User: How does this antibody Fv sit on its target, a Ras-associating domain-containing protein from Neoptera?

Target: MVPIIVRVICEDVITDVPITPETTCYDVVECCRDPGDDLCNLVQIWRNYERILRSEDKPLEILQEWGPQQDEVKFVLRYTVLSKPDNLVKSEILINAK

Starting design: VH: QVQLQQSGPEVVKPGASVKMSCKASGYTFTSYYMHWVRQKPGQGLDWIGYINLRDGSTDYDEKFKGKATLTSDTSTSTAYMELSSLRSEDTAVYYCARPLPDPELSGVIAYWGQGTLVTVSS VL: DIVMTQSPDSLAVSLGERVTMNCKSSQSLYLSPFKQNLLAWYQQKPGQSPKLLIYWASTRESGVPDRFSGSGSGTDFTLTISSVQAEDVAVYYCQQSLSSHTFGGGTKLEIK

The predicted pose of the binder on its target:
């Protein structure tokens, strides 16, 4: 069985994360971030549209929503400490919902 | 407040190139895409393309590929468009424009510059 | 390419009249993951830059008067002005942003 891989981009680093139907965006973020890192968001990008993903969202379900267009979807890790003040959308902060 | 200040009008001859600027203020420049739109005299609106100011990546409408080049200088919060091989039918007002702040609305153009008139006279 | 067709090209109405104008796309503008139609409406008054009125087919932008409303889905969309005011003299454009951000040809509104 060929595993499903989600490619996660963080600045100049690419991490390929194998996923299952039960894998959450929290799990993906934890695979990608270094210990001691600031809080970060997993961001879904399609063309010029972005969606900040919640910790409980499931990457496989997200890809299934996109269907034939899923090859165009990117996942990017963004640290909230680097966020600008004038972009005050609270959903940009994927707080670990622990 | 969000402001987009575009460079002044240009008069050029056929075959020339022009590079115009769009200086942004009142927000974090790199957090938003920048769109460019053409309007020929007495005509409607033509979307040219966008630049993602976070990473510099671009996308163009097919009829502007090879005609328009979008760049930026993040240190001065300025976006640029260069138009090449100008002809009389390229005479138009050219707008830069920024989308709504919500990331899901990056395709929804909301804040427009005043426009740059480019006149190509033969 | 998605073709955007607006009708009518122009219309003239009396103050206070209800106005509808139409925008038709050659392909559905519905984006399933967003559950939204990627269709916007713009107003451009003489000598001015365009102004966003409606996005997602029916969502009114902040500061836009209640008399402006958008409706429709898929390929057929309508902008309605419930009671036309003198300041509504403009050209109105629809725009799809699903693929290549295409504008319609515009509908010119005049007061007779």
């Amino acid at each position: 069985m060929v595993p499903i891989i989600v490619r996660v981009i963080c600045e100049d680093v690419i991490t390929d994360v194998p996923i299952t139907p039960e894998t959450t965006c929290y799990d993906v973020v934890e695979c990608c971030r270094d210990p001691g890192d600031d809080l970060c968001n997993l961001v879904q990008i399609w063309r010029n549209y972005e969606r900040i993903l919640r910790s409980e969202d499931k990457p496989l379900e997200i890809l299934q929503e996109w269907g034939p267009q899923q090859d165009e979807v990117k996942f990017v890790l963004r640290y909230t400490v680097l966020s600008k003040p004038d972009n005050l959308v609270k959903s940009e902060i994927l707080i670990n919902a622990k | 407040q969000v402001q987009l200040q575009q460079s002044g009008p240009e008069v050029v001859k056929p075959g020339a190139s022009v590079k115009m600027s769009c200086k942004a203020s009142g927000y974090t420049f790199t957090s938003y895409y920048m769109h460019w739109v053409r309007q020929k005299p007495g005509q409607g609106l033509d979307w040219i393309g966008y630049i993602n100011l976070r990473d510099g990546s671009t996308d163009y409408d097919e009829k502007f590929k090879g005609k328009a080049t979008l760049t930026s200088d993040t240190s001065t919060s300025t976006a640029y468009m260069e138009l090449s091989s100008l002809r009389s039918e390229d005479t138009a007002v050219y707008y830069c424009a920024r989308p709504l702040p919500d990331p899901e609305l990056s395709g929804v153009i909301a804040y427009w510059g005043q426009g740059t008139l480019v006149t190509v006279s033969s | 390419d998605i073709v955007m067709t607006q009708s009518p090209d122009s219309l003239a109405v009396s103050l206070g009249e209800r106005v509808t104008m139409n925008c038709k796309s050659s392909q559905s503008l519905y984006l399933s993951p967003f559950k939204q139609n990627l269709l916007a409406w713009y107003q451009q008054k003489p000598g001015q830059s365009p102004k966003l009125l409606i996005y997602w087919a029916s969502t009114r932008e902040s500061g836009v008067p209640d008399r402006f409303s958008g409706s429709g889905s898929g390929t057929d969309f309508t902008l309605t002005i419930s009671s036309v005011q003198a300041e509504d003299v403009a050209v109105y454009y629809c725009q799809q942003s699903l693929s290549s951000h295409t504008f319609g040809g515009g509908t010119k509104l005049e007061i007779k």

Reply: Every structure and binding outcome here is a computer prediction, not a measurement. Binder residues carry HC or LC for the heavy or light chain, unprefixed residues are the target's, and numbering is sequential along each chain.

The Fv gathers around the target's Arg47–Asn48 loop and its flanking strands. In CDR-H3, HC Pro103 and HC Glu104 make backbone-to-backbone hydrogen bonds with Glu50, and HC Ser106 hydrogen-bonds to Asn48. HC Tyr33 and HC Tyr50 rest against Asn48, while LC Ser97 hydrogen-bonds to Tyr49. From CDR-L1, LC Leu31, LC Pro33 and LC Phe34 together cover Trp46, Tyr49 and Trp66.

User: What does LC Ser32→Phe do?

Reply: Predicted affinity is about the same. This CDR-L1 serine only grazes Glu65, and the ring lies against it more fully, to no evident benefit. The starting design remains the parent, the one each candidate is built on.

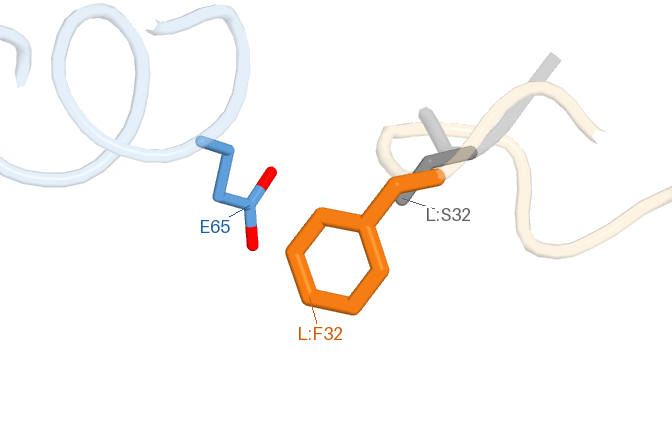
LC Ser32→Phe beside Glu65, with the old side chain gray, the new one orange and target residues blue. Each close-up shows one of several predicted models, with close polar atoms joined by dashes; a bond that most other predictions lack is treated as absent in the text.

User: And HC Pro103→Glu?

Reply: The calculation has no real preference, so the parent stays. Glutamate keeps the backbone bond and packing with Glu50, adding contact with Ile52 and a salt bridge to Lys90. The cost of taking a flexible, charged side chain out of water may offset those additions.

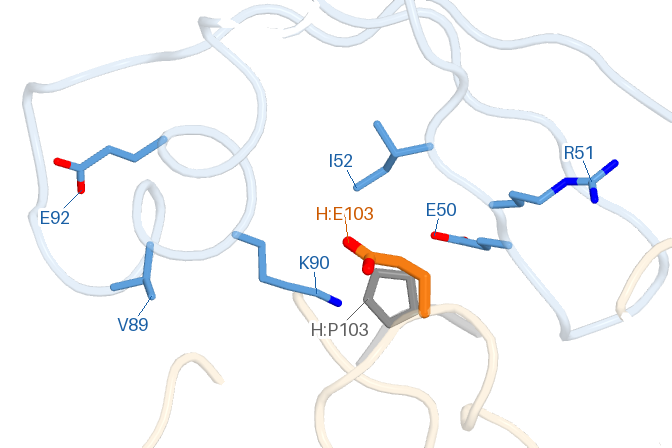
HC Pro103→Glu with Glu50, Ile52 and Lys90.

User: How does HC Ser106→Val fare?

Reply: It is predicted to bind more weakly and is dropped. Serine's hydrogen bonds with Asn48 give way to packing against Asn48 and Tyr49. The pose shifts, and HC Arg54 in CDR-H2 trades packing on Arg78 for a salt bridge with Glu50. Nonpolar bulk seems a poor replacement for a small hydrogen-bonding group here.

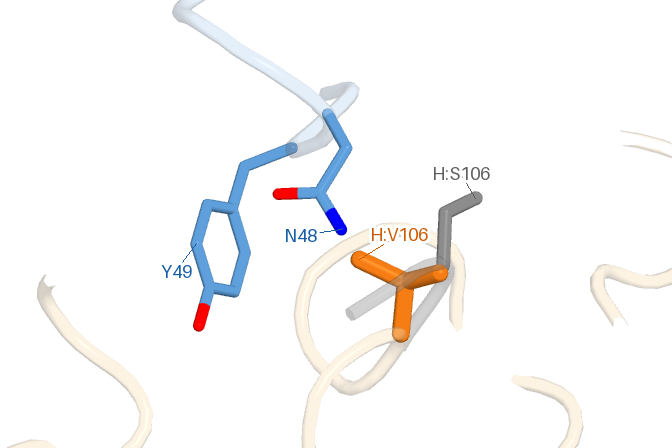
HC Ser106→Val beside Asn48 and Tyr49.

User: What about LC Ser99→Gln, in CDR-L3?

Reply: Predicted binding is essentially unchanged, and the serine stays. Both side chains only brush Arg47, so the extra length finds no new partner.

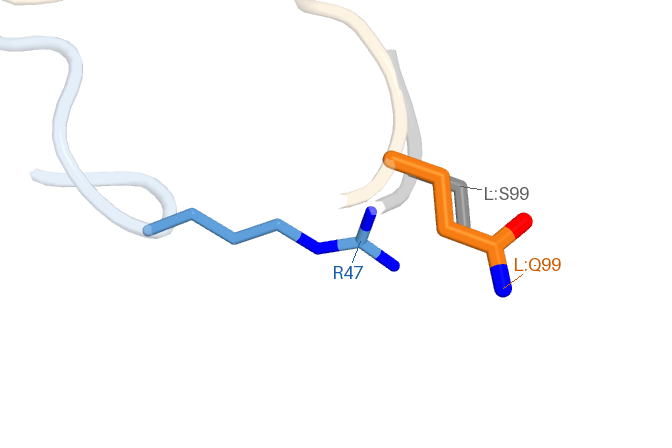
LC Ser99→Gln near Arg47.

User: And HC Tyr32→Phe, in CDR-H1?

Reply: The calculation puts it level with the parent, which is retained. Tyrosine has no lasting target contact in this pose, and phenylalanine just skims Leu88.

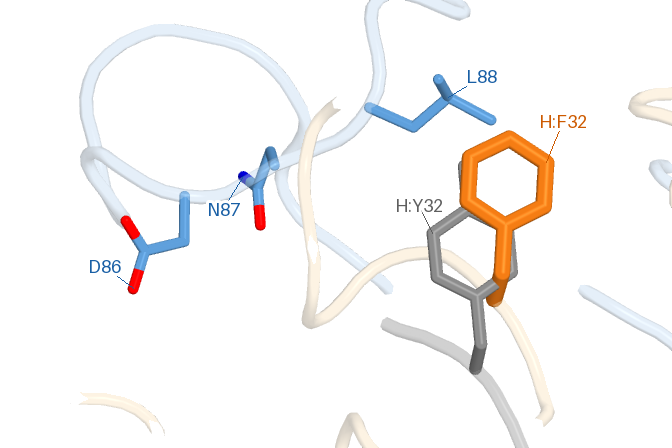
HC Tyr32→Phe with Asp86, Asn87 and Leu88.

User: What happens next door, with HC Ser31→Gly?

Reply: There is neither a predicted gain nor a loss, and the substitution is left behind. Neither residue steadily engages the target.

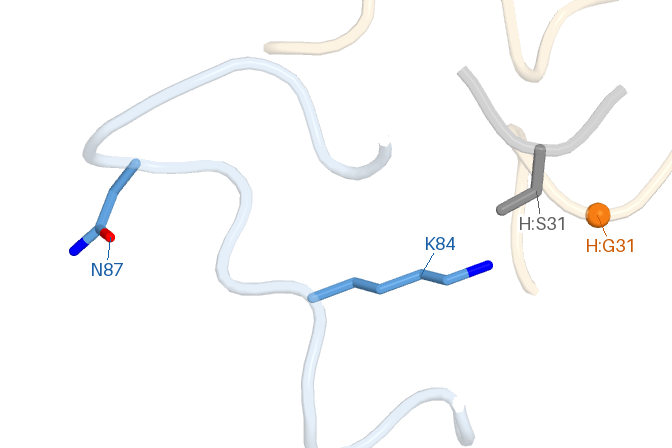
HC Ser31→Gly with Lys84 and Asn87.

User: What if HC Tyr33→Phe, LC Phe34→Leu and LC Ser99→Thr come together?

Reply: That candidate is disfavored by the calculation, so the parent stands. HC Phe33 still meets Asn48, and LC Thr99 stays at the fringe of Arg47. LC Leu34 keeps Tyr49 but loses Trp66, while HC Arg54 gains a salt bridge with Glu50. The lost aromatic contact is a plausible cause, though no substitution is tested alone.

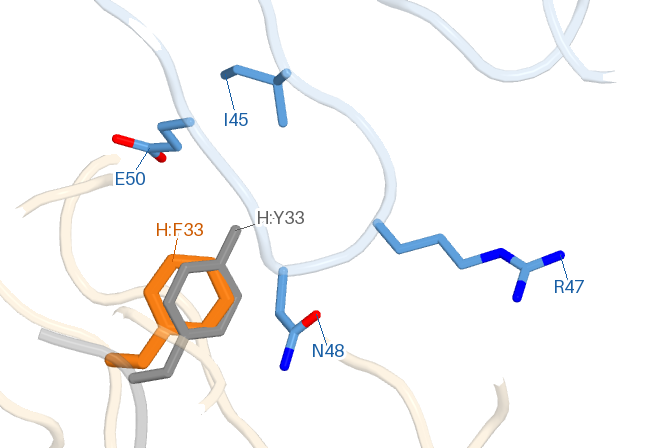
HC Tyr33→Phe with Ile45, Arg47, Asn48 and Glu50.

User: How about HC Pro103→Gly?

Reply: It is predicted to bind more tightly and becomes the parent. Proline's packing against Glu50 disappears, but the backbone bond survives, and HC Ser106 gains a further hydrogen bond to Asn48. Glycine's freer backbone may let CDR-H3 settle better along the target strand.

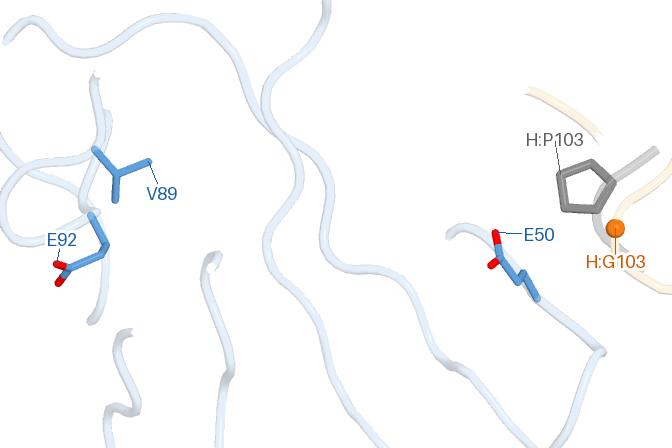
HC Pro103→Gly with Glu50, Val89 and Glu92.

User: On that parent, what does HC Ser106→Thr do?

Reply: Predicted affinity is lower, and serine is kept. Threonine hydrogen-bonds to the backbones of Asn48 and Glu50 but lacks serine's other bonds to Asn48. The pose moves, and although LC His101 gains a hydrogen bond to Asn48, HC Gly103 and HC Glu104 lose their backbone pairing with Glu50. Valine and threonine both branch close to the backbone, suggesting that this shape fits poorly even with a hydroxyl.

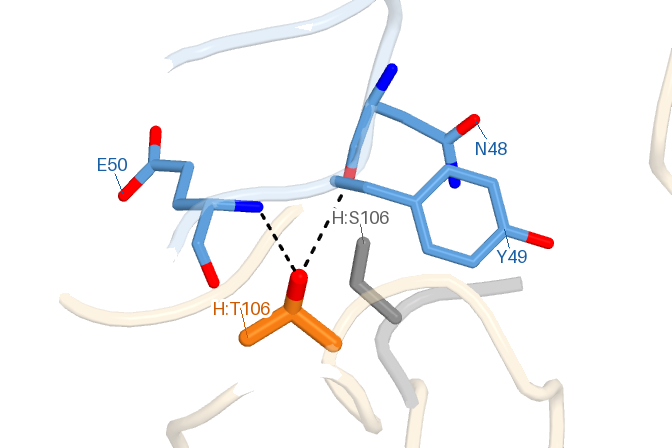
HC Ser106→Thr beside Asn48, Tyr49 and Glu50.

User: And LC Lys35→Leu, in CDR-L1?

Reply: It is predicted to bind about as well as the parent and is not adopted. Lysine's glancing contact with Glu65 vanishes, apparently at little cost.

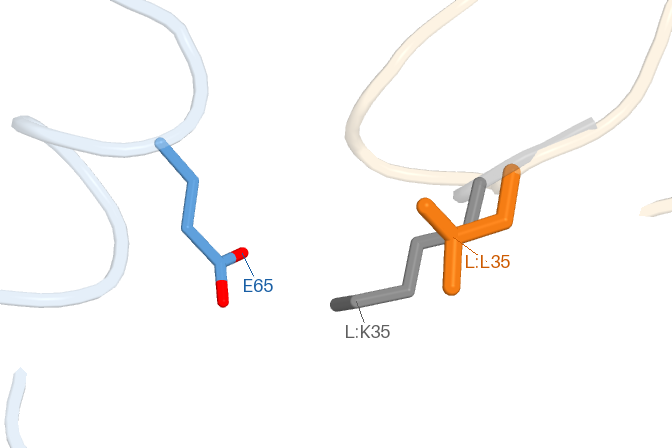
LC Lys35→Leu with Glu65.

User: What comes of combining HC His35→Gln, HC Glu104→Asp and LC Ser97→Asn?

Reply: This is a predicted gain, and all three carry forward. The shorter HC Asp104 forms a salt bridge with Arg51, giving up glutamate's packing there and its backbone bond with Glu50. LC Asn97 keeps the backbone hydrogen bond to Tyr49 but not serine's side-chain bond. In CDR-H1, HC Gln35 loses histidine's faint touch on Asn48.

Elsewhere, LC Lys35 forms a salt bridge with Glu65, and LC His101 hydrogen-bonds to Asn48 and leans on Tyr49. LC Leu38 comes away from Tyr49, and LC Leu98 from Trp46. The new charge pairs may outweigh the losses, but no single substitution can take the credit.

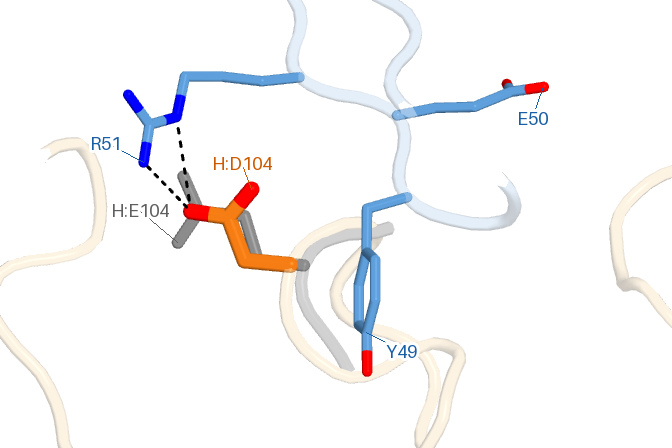
HC Glu104→Asp with Tyr49, Glu50 and Arg51.

User: What does HC Gly103→Asp do in that setting?

Reply: It is favored by the calculation and becomes the parent. In place of glycine's backbone bond with Glu50, aspartate lies against Arg51 and hydrogen-bonds to the Ile52 backbone. As the pose shifts, HC Asp104 picks up backbone pairing with Glu50 and packing on Arg51. HC Ser106 bonds to the Glu50 backbone, losing its contact with Tyr49 and the bond from its own backbone to Asn48.

A short carboxylate seems well suited to this strand edge beside a positive residue. Glutamate made no difference here, but it was tried on an earlier parent, so length may not be the whole explanation.

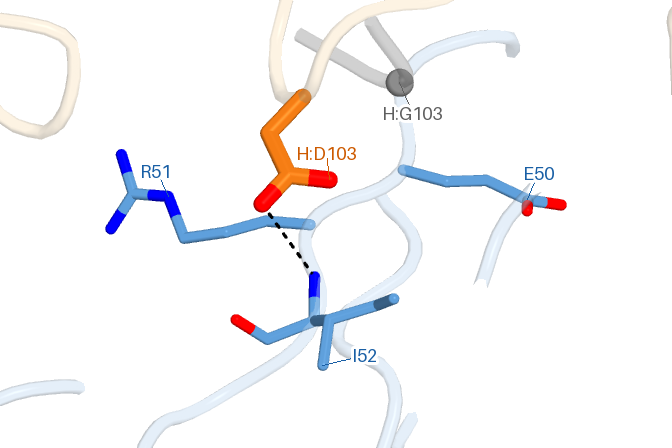
HC Gly103→Asp with Glu50, Arg51 and Ile52, the old binder laid onto the new pose.

User: And its neighbor, HC Asp102→Tyr?

Reply: Predicted affinity hardly moves, so the parent stays. Neither side chain holds a steady target contact, and added packing of LC Pro33 against Glu65 brings no apparent advantage.

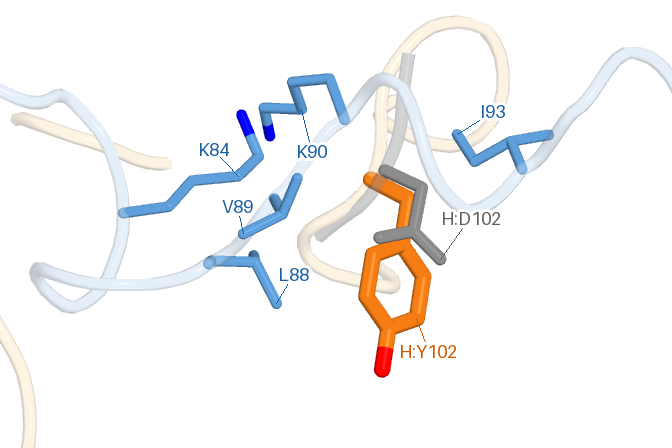
HC Asp102→Tyr with Lys84, Leu88, Val89 and Lys90.

User: What about HC Gly107→Ala, also in CDR-H3?

Reply: That is a predicted loss, and glycine is kept. Glycine's backbone hydrogen-bonds to that of Asn48, whereas alanine only presses against Asn48 and Tyr49. LC His101 also loses its packing on Tyr49, though LC Pro33 gains contact with Glu65. Even a methyl group may obstruct the close approach of the backbones.

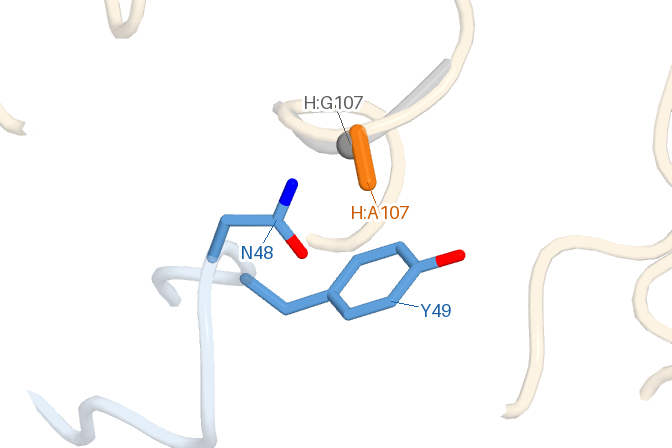
HC Gly107→Ala beside Asn48 and Tyr49.

User: And HC Tyr33→Leu, HC Asp102→Asn and HC Gly107→Tyr together?

Reply: This candidate is predicted to bind far more weakly and is discarded. HC Leu33 keeps Asn48 but loses the packing and hydrogen bond that tyrosine makes with Glu50 in the parent. HC Asn102 merely skirts Lys84 and Asn87. HC Tyr107 replaces the backbone pairing with hydrogen bonds to Asn48 and the Arg47 backbone, plus packing on Asn48 and Tyr49.

HC Tyr50 and HC Asn52 gain hydrogen bonds to Asn48, and HC Ser106 meets Tyr49. However, HC Asp103 loses Ile52, and HC Asp104 loses its Glu50 bond and Arg51 packing. Bulk at HC 107 may pry the loop off the strand, in keeping with the alanine result, but the other substitutions could share the blame.

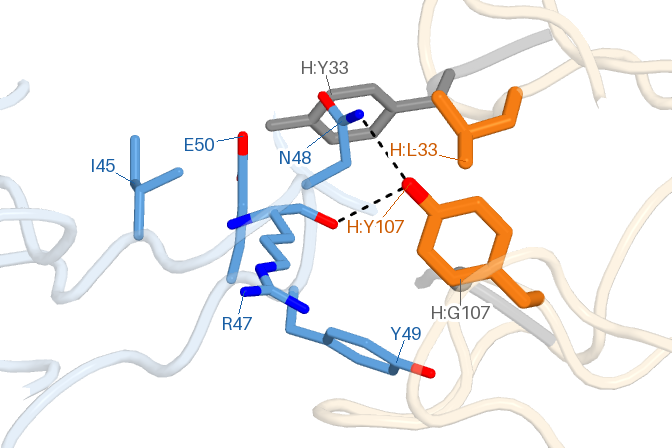
HC Gly107→Tyr and HC Tyr33→Leu with Arg47, Asn48, Tyr49 and Glu50.

User: Which design comes out best overall?

Reply: The current parent, which is predicted to bind far more tightly than the start, with a confidently modelled interface. It carries HC His35→Gln, HC Pro103→Asp by way of glycine, HC Glu104→Asp and LC Ser97→Asn.

Final design: VH: QVQLQQSGPEVVKPGASVKMSCKASGYTFTSYYMQWVRQKPGQGLDWIGYINLRDGSTDYDEKFKGKATLTSDTSTSTAYMELSSLRSEDTAVYYCARPLPDDDLSGVIAYWGQGTLVTVSS VL: DIVMTQSPDSLAVSLGERVTMNCKSSQSLYLSPFKQNLLAWYQQKPGQSPKLLIYWASTRESGVPDRFSGSGSGTDFTLTISSVQAEDVAVYYCQQNLSSHTFGGGTKLEIK

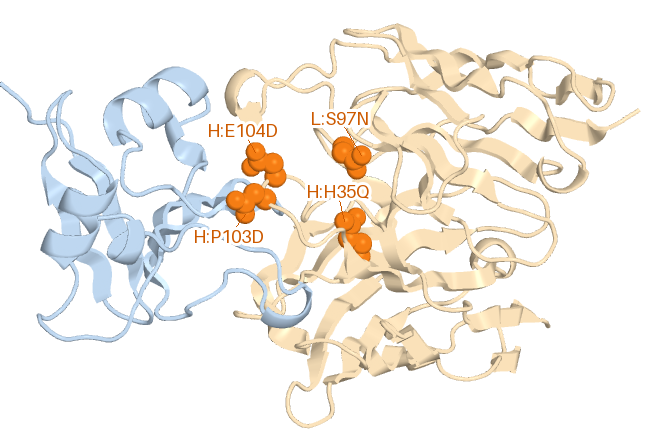
The whole final complex, target pale blue and binder pale orange, with side chains that differ from the start as orange spheres.

User: So what does this target want from a binder?

Reply: The predictions favor a CDR-H3 that hydrogen-bonds closely along the target backbone from Asn48 to Ile52. That means short acidic side chains at HC 103 and HC 104 beside Arg51, though the latter is only tested in combination, with a small, unbranched serine at HC 106 and glycine at HC 107. Around them, the favored design keeps HC Tyr33 and HC Tyr50 against Asn48, CDR-L3 hydrogen bonds to Arg47 through Tyr49, and nonpolar LC Leu31, LC Pro33 and LC Phe34 over the target's aromatic patch.

Single substitutions at the rim make little predicted difference. The calculations argue against branching at HC 106, added bulk at HC 107 and, less certainly, replacing the rings at HC 33 or LC 34 with leucine. New contacts seem to count for little when they cost CDR-H3 its close fit to the strand.